Student: The target is a DUF3168 domain-containing protein with this sequence: MTATIAQARDEILGTFQTAWLADSVSQLLPVLYSDVSQEPPDAGAWARVTINHTASRQATLSGETGARRYRRFGFVTVQLFTPTGEGLTLGDELTTIAVRAFEGVTTAPGRVIFRNVRPIEVGQGGSWFQTNVLADFEYDEVR

The starting design is a 78-residue minibinder: SKVESMAKRLEAFMQNFEFLLSRFMNARDEFFKSLGDEGEPEDSLARLQQSLKALQQMLRVILKFMRQLEEAIEEEQQ

Predicted starting complex, target first:
Amino acid sequence: MTATIAQARDEILGTFQTAWLADSVSQLLPVLYSDVSQEPPDAGAWARVTINHTASRQATLSGETGARRYRRFGFVTVQLFTPTGEGLTLGDELTTIAVRAFEGVTTAPGRVIFRNVRPIEVGQGGSWFQTNVLADFEYDEVR
Amino acid sequence: SKVESMAKRLEAFMQNFEFLLSRFMNARDEFFKSLGDEGEPEDSLARLQQSLKALQQMLRVILKFMRQLEEAIEEEQQ
């Protein structure tokens, strides 16, 4: 099974959305997506999801158009913002949700594989404490 | 105010819903295109089902949040 770039993006976002909306805590917190003009919330916890493709390689010998296999690589970033001064329990819960959304997951039907899922604490900035969850991804595209 | 802050959060949820709706419409178009080809409509149907489930869940969240906003408006008017 393979995916186009657009299909892979949809499956990556859907993987995150399924996990986020299934949890009774995170489902009540808004998520901003990078390609939509949205203002961040004034208060309360929220998240931002971005997807970056980084590299591609042709995985087959050069052949006819439509029969070539490309391996695409990138990463998804979930930026988690929680209010400062309220402790880090919520931030830890959201981090766990985001990590578990991707760890051990291969999407269907495109078979996007996530690797090296990891939290990175960024720290306090203004009204929010920030943690990022990064997941490297890869998939095949035939074109 | 509390109401104003909650209204901004509602706006963000509605923008998320609009994004998910756009994904659903793209998946719908892809599915119906796959029916006219010798392709594999099973893949495009799976993507369409996933997008519809996401919309369903997001709508549920929006309705729940709107109830909370109604309560906040009533509190502010007292």

How does it sit on the target?

Tutor: It uses two helices. The first runs from the target's loop around Asp42, past Leu28, Leu29 and Pro30, to Tyr33 and Asp10. The second meets target Pro109, Glu11, Leu21 and Gln27. These structures, and every verdict on binding, come from computation rather than measurement. Each trial is compared with the reference, the best design so far.

Student: The first trial changes binder Leu20 to Ala, Arg23 to Lys and Asp43 to Ser. Leu20 grazes target Gln17, Arg23 bonds to target Asp10 and Gln17, and Asp43 rests on target Pro109. What happens?

Tutor: Predicted affinity decreases, and the starting design remains the reference. The variant has no reliable placement, so its contacts cannot tell us which substitution is responsible.

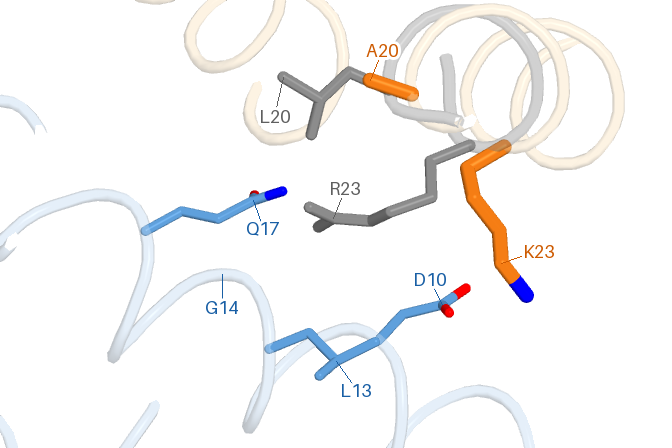
Binder Arg23 to Lys and Leu20 to Ala near target Asp10 and Gln17, with old side chains gray, new ones orange and target residues blue. These views use one predicted model apiece and draw its polar contacts as dashes; the text follows the consensus of the predictions, so the two can differ.

Student: What about binder Arg23 to Ile with Arg47 to Phe? Both arginines form salt bridges, Arg23 with target Asp10 and Arg47 with target Glu11, and Arg47 also touches target Gln7 and Pro109.

Tutor: This design is predicted to bind much more tightly and becomes the reference. Ile23 lies against target Asp10, and Phe47 against target Asp10, Glu11 and Pro109. Despite its charges, this patch may reward covering proline and the carbon portions of acidic side chains. The substitutions share the credit.

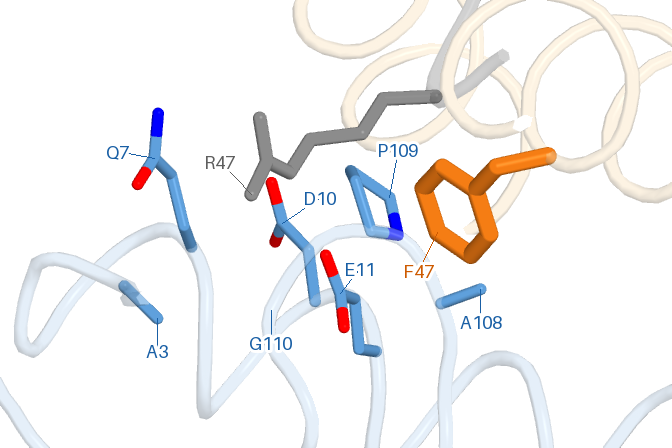
Binder Arg47 to Phe beside target Asp10, Glu11 and Pro109.

Student: Next is binder Phe13 to Asp with Ala54 to Val. Phe13 covers target Leu28, Leu29 and Pro30, while Ala54 just reaches target Leu21.

Tutor: The pair is predicted to be very harmful and is dropped. Val54 meets target Gln17, but Asp13 holds no lasting contact. Replacing a ring with a small charged group on a nonpolar patch is the likelier cause.

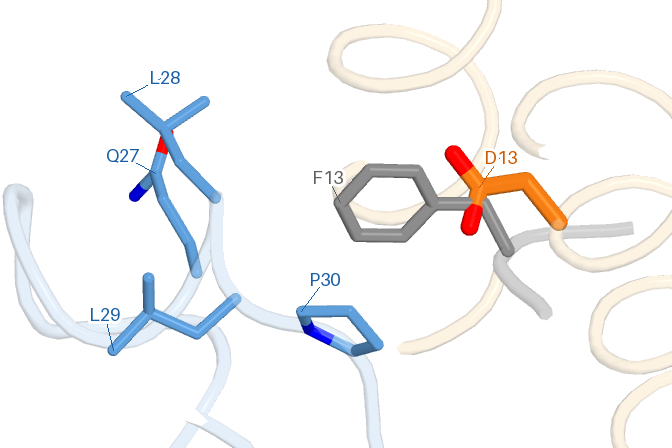
Binder Phe13 to Asp near target Leu28, Leu29 and Pro30.

Student: And binder Ala12 to Leu, Phe19 to Val and Val61 to Tyr? The old residues touch target Pro30, Tyr33 and Gln27, respectively.

Tutor: Together they are predicted to be harmless, with no real gain, so the reference stands. Leu12 adds target Leu32, Gln38 and Pro41, Val19 keeps target Tyr33, and Tyr61 shifts to target Leu28. There seems to be room at position 12, though gains and losses could be cancelling.

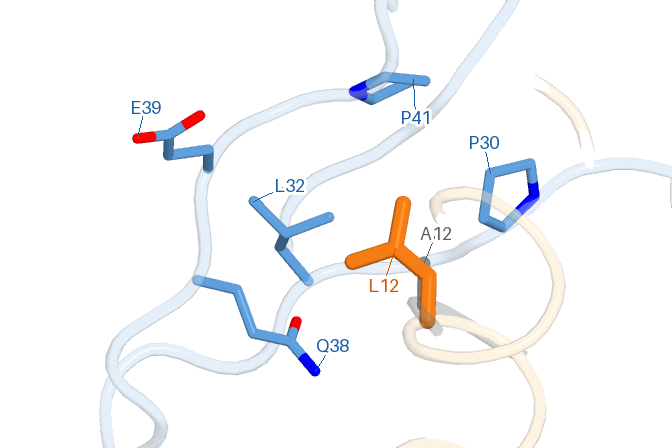
Binder Ala12 to Leu among target Pro30, Leu32, Gln38 and Pro41.

Student: Suppose binder Asn26 goes to Arg and Gln57 to Lys. Asn26 hydrogen-bonds to target Asp10, and Gln57 lies on target Leu21 while bonding to target Gln27.

Tutor: Predicted affinity hardly moves, and neither is kept. Arg26 makes a salt bridge with target Asp10, and Lys57 touches target Leu21 and bonds to its backbone. Trading one polar contact for another may yield little.

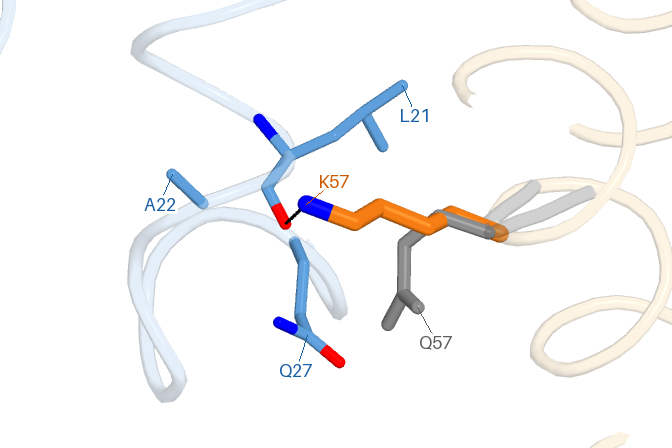
Binder Gln57 to Lys near target Leu21 and Gln27.

Student: How about binder Lys8 to Leu with Ile23 to Pro? Lys8 pairs with target Glu39 and Asp42, and Ile23 sits on target Asp10.

Tutor: The variant is far inferior by the score and is discarded. Its position on the target is uncertain. Leucine cannot form salt bridges, but I suspect proline more, since it lacks the backbone hydrogen a helix needs.

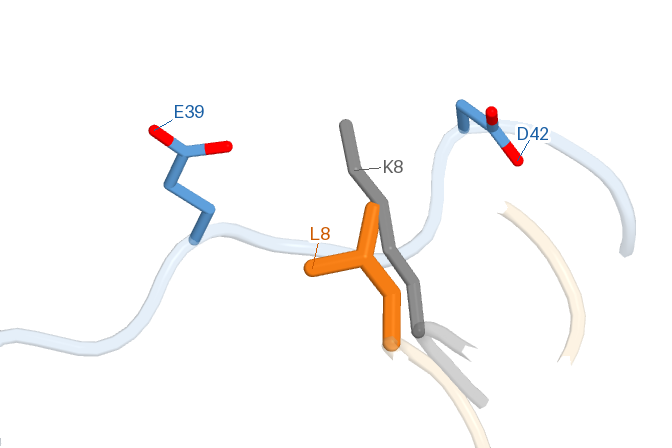
Binder Lys8 to Leu beside target Glu39 and Asp42.

Student: Now take binder Phe13 to Tyr and Phe47 to Ser. Phe13 lies across target Leu28 through Pro30, and Phe47 across target Asp10, Glu11 and Pro109.

Tutor: Predicted affinity decreases sharply, so both phenylalanines stay. No dependable pose emerges. Serine would leave its patch uncovered, and tyrosine's hydroxyl may be awkward among nonpolar residues, but either could explain the loss.

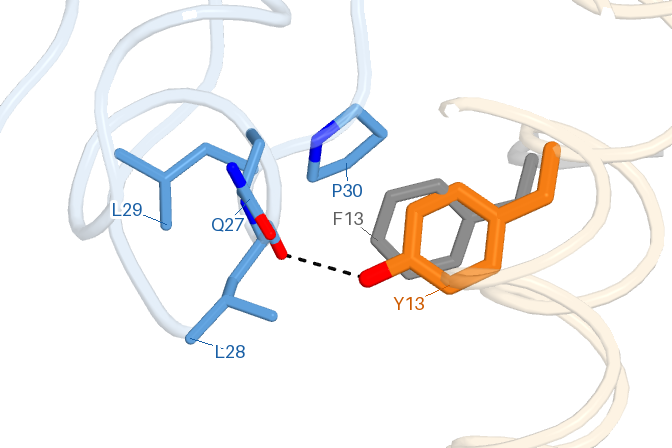
Binder Phe13 to Tyr beside target Leu28, Leu29 and Pro30.

Student: What of binder Ile23 to Phe with Gln50 to Leu? Ile23 contacts target Asp10, and Gln50 hydrogen-bonds to target Thr18 and the backbone of target Gly14.

Tutor: It is predicted to bind far more weakly and is set aside. Again there is no trustworthy pose. The ring may crowd position 23, and leucine cannot supply glutamine's hydrogen bonds.

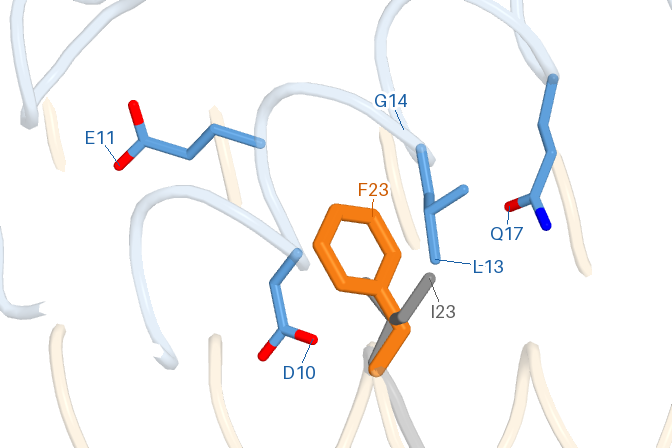
Binder Ile23 to Phe, overlaid on the reference pose, near target Asp10, Leu13 and Gln17.

Student: What does binder Gln57 to Lys do alone, given Gln57's contacts with target Leu21 and Gln27?

Tutor: It is predicted to be harmless, and the reference is unchanged. Lys57 keeps target Leu21 without the bond to target Gln27, suggesting that bond is dispensable.

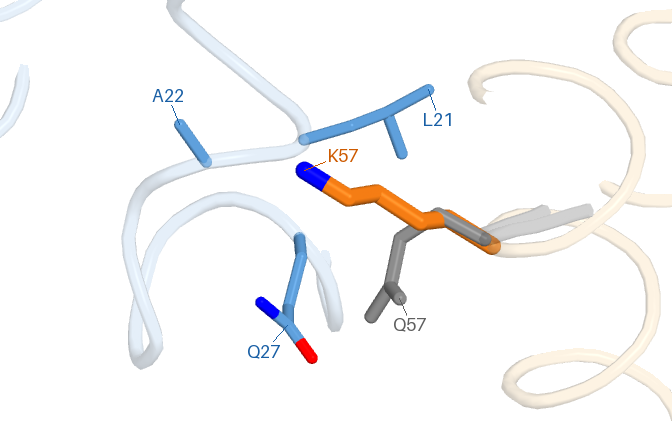
Binder Gln57 to Lys with target Leu21, Ala22 and Gln27.

Student: And binder Leu20 to Glu? In the reference, Leu20 leans on target Gln17.

Tutor: That is predicted to be harmful, so leucine stays. Glu20 does hydrogen-bond to target Gln17, but this probably fails to repay the lost nonpolar packing and the cost of drawing a charge out of water.

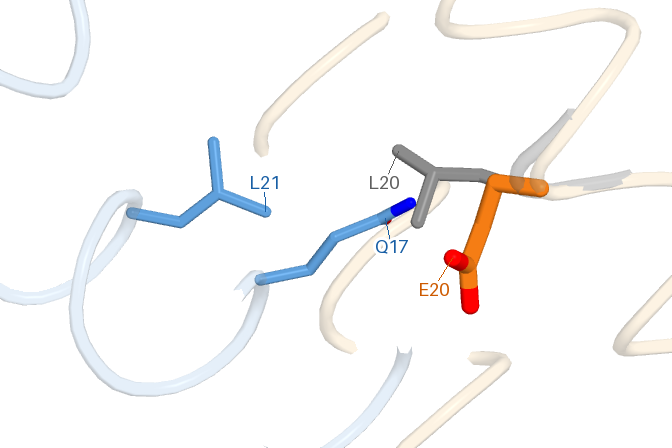
Binder Leu20 to Glu near target Gln17 and Leu21.

Student: Consider binder Ser5 to Asp with Phe47 to Ala. Ser5 hydrogen-bonds to target Asp42, and Phe47 covers target Asp10, Glu11 and Pro109.

Tutor: Predicted affinity decreases greatly, and neither is carried forward. Asp5 puts negative charge beside target Asp42, while Ala47 only brushes target Ala108 and Pro109. Repulsion and lost packing could both contribute.

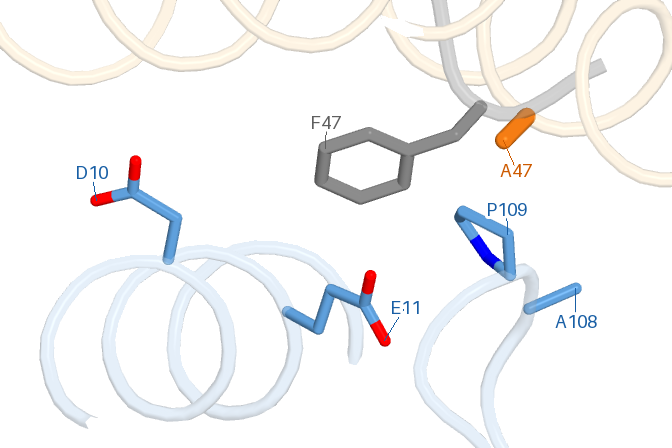
Binder Phe47 to Ala near target Asp10, Glu11 and Pro109.

Student: What if binder Phe19, which rests on target Tyr33, goes to Met?

Tutor: The substitution is predicted to be helpful, giving a new reference. Met19 rests on target Tyr33 too, so the contacts do not explain the gain. Perhaps a flexible side chain fits more comfortably than a rigid ring.

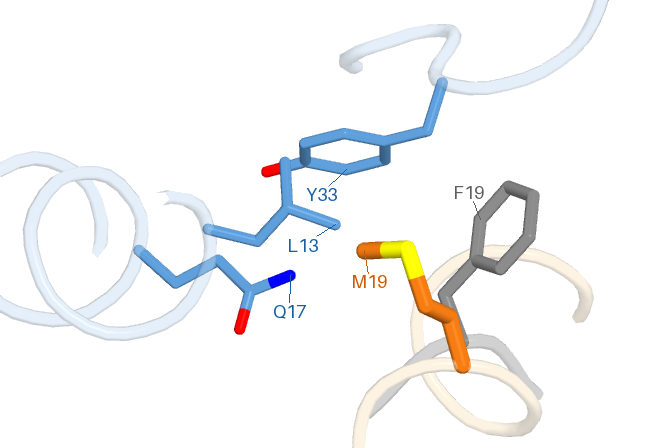
Binder Phe19 to Met among target Leu13, Gln17 and Tyr33.

Student: Next come binder Arg9 to Trp, Gln49 to Glu and Gln57 to Arg. Arg9 touches target Pro30 and bonds to the backbone of target Leu28 and Ala43. Gln49 has no stable partner, and Gln57 touches target Leu21.

Tutor: The variant is about level by the score and is not adopted. Trp9 spreads over target Leu29, Pro30 and Pro41, keeping the bond to target Ala43. Arg57 adds target Ala22, and Glu49 remains free. Broader contact need not raise predicted affinity.

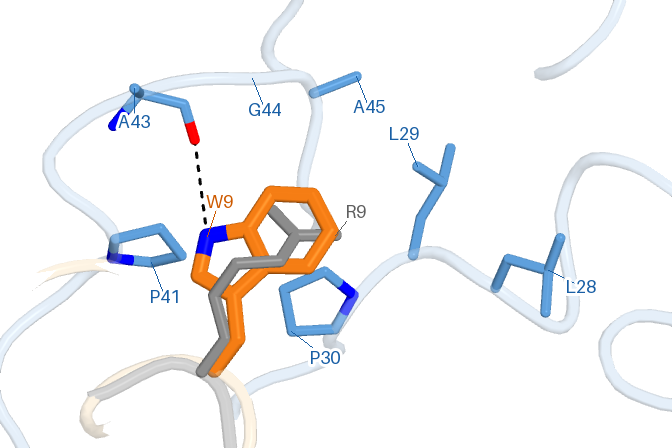
Binder Arg9 to Trp near target Leu29, Pro30, Pro41 and Ala43.

Student: How does binder Gln15 to Glu fare with Val61 to Arg? Gln15 hydrogen-bonds to target Gln38, and Val61 touches target Gln27.

Tutor: The pair is predicted to be strongly harmful and is rejected. Glu15 keeps the bond, and Arg61 moves to target Leu28, as Tyr61 does in a tolerated variant. The contacts leave the loss unexplained, though either new charge might be poorly placed.

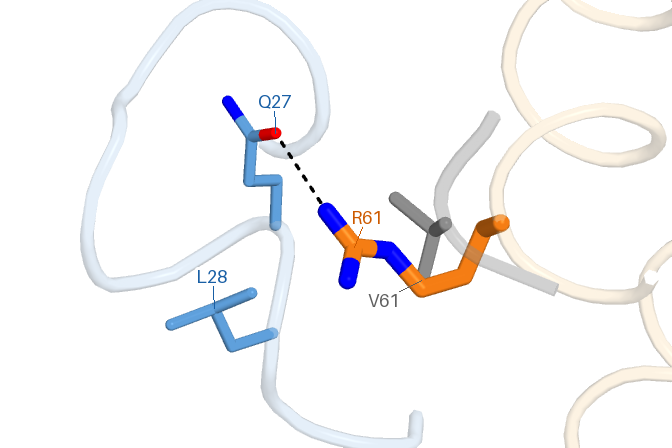
Binder Val61 to Arg beside target Gln27 and Leu28.

Student: What about binder Phe13 to Leu, Asn16 to Lys and Gln57 to Tyr? Phe13 covers target Leu28 through Pro30, Asn16 bonds to the backbone of target Val31, and Gln57 meets target Leu21.

Tutor: This design is predicted to bind much more weakly, so the reference holds. It has no convincing placement. Leucine may cover too little, and lysine may be too long for the backbone bond, but no substitution is isolated.

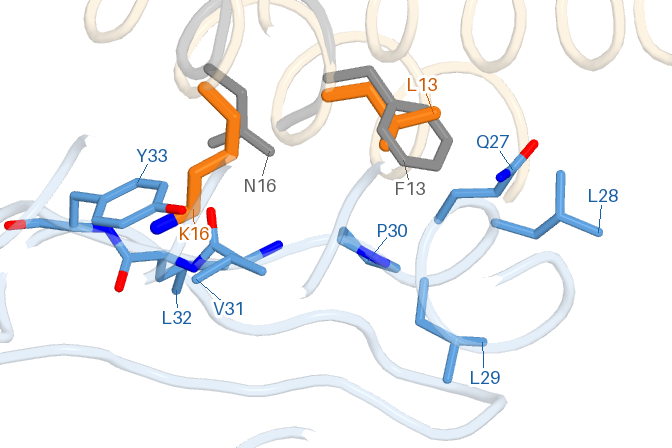
Binder Asn16 to Lys and Phe13 to Leu, overlaid on the reference pose, near target Leu28, Pro30 and Val31.

Student: Take binder Arg9 to Gln, Ala12 to Ile and Glu30 to Arg. Arg9 contacts target Leu28, Pro30 and Ala43, Ala12 skims target Pro30, Leu32 and Gln38, and Glu30 bonds to target Gln7.

Tutor: Predicted affinity increases, and this becomes the reference. Gln9 keeps only target Pro30, while Ile12 settles against target Pro30, Leu32, Gln38 and Pro41. Arg30 forms a salt bridge with target Glu11, bonds to the backbone of target Thr2 and lies on target Gln7 and Pro109. Charge matching and fuller packing may both help, although Leu12 makes similar contacts in a variant with no net gain.

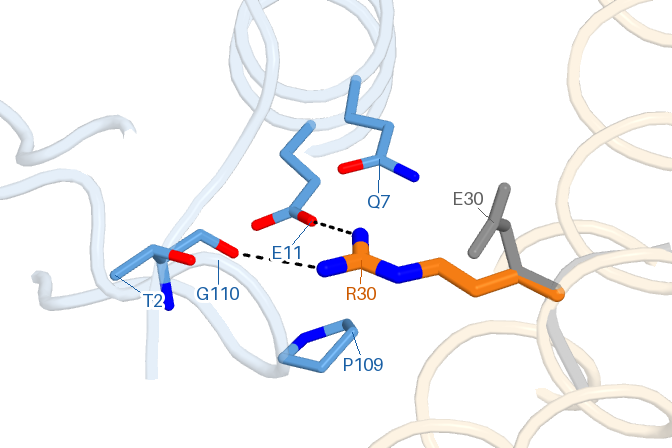
Binder Glu30 to Arg among target Thr2, Gln7, Glu11 and Pro109.

Student: And binder Lys8 to Met with Glu11 to Asn? Lys8 has salt bridges to target Glu39 and Asp42, while the binder's Glu11 has no regular contact.

Tutor: They are predicted to be harmless but bring no advantage, so neither is kept. Met8 grazes target Glu39 and Pro40, and Asn11 grazes target Gln38. Those salt bridges appear expendable, which supports suspecting proline in the trial with Leu8.

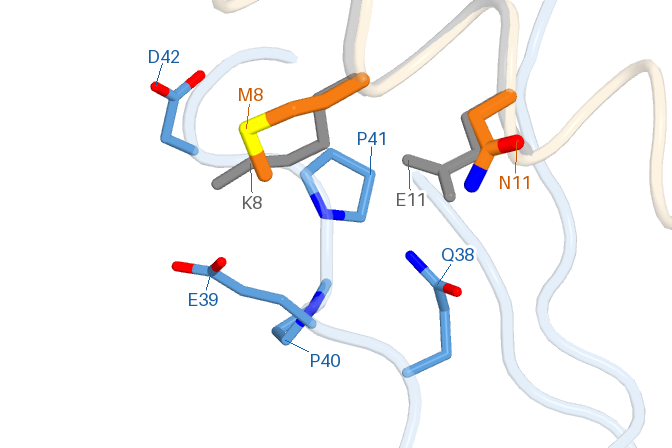
Binder Lys8 to Met and Glu11 to Asn near target Gln38, Glu39 and Asp42.

Student: Which design is best overall?

Tutor: The one carrying Arg9 to Gln, Ala12 to Ile, Phe19 to Met, Arg23 to Ile, Glu30 to Arg and Arg47 to Phe. It has a confidently modelled interface and is far superior to the start by the score: SKVESMAKQLEIFMQNFEMLLSIFMNARDRFFKSLGDEGEPEDSLAFLQQSLKALQQMLRVILKFMRQLEEAIEEEQQ

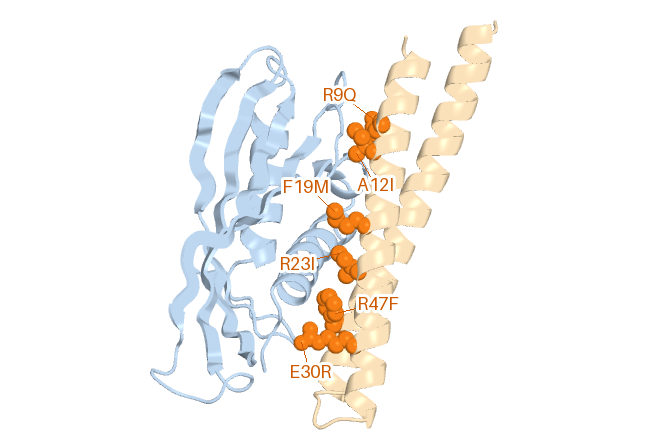
The final complex, with the target pale blue, the binder pale orange and side chains that differ from the start as orange spheres.

Student: So what does this target want from a binder?

Tutor: The predictions favor well-fitted nonpolar side chains: Phe13 on target Leu28 through Pro30, Phe47 on target Glu11 and Pro109, Ile23 on target Asp10, Met19 on target Tyr33, Leu20 on target Gln17, and possibly Ile12 by target Leu32. Around them, the predictions favor Arg30 opposite target Glu11 and retaining the hydrogen bonds of binder Asn16 and Gln50. Binder positions 8, 9 and 57 look more forgiving.

They argue against replacing either phenylalanine, proline or a bulky ring at binder position 23, acids at binder positions 5 and 20, and Glu15 combined with Arg61. Only the preferences for Met19 over Phe and Leu20 over Glu rest on single substitutions, so the other choices are inferred from combinations.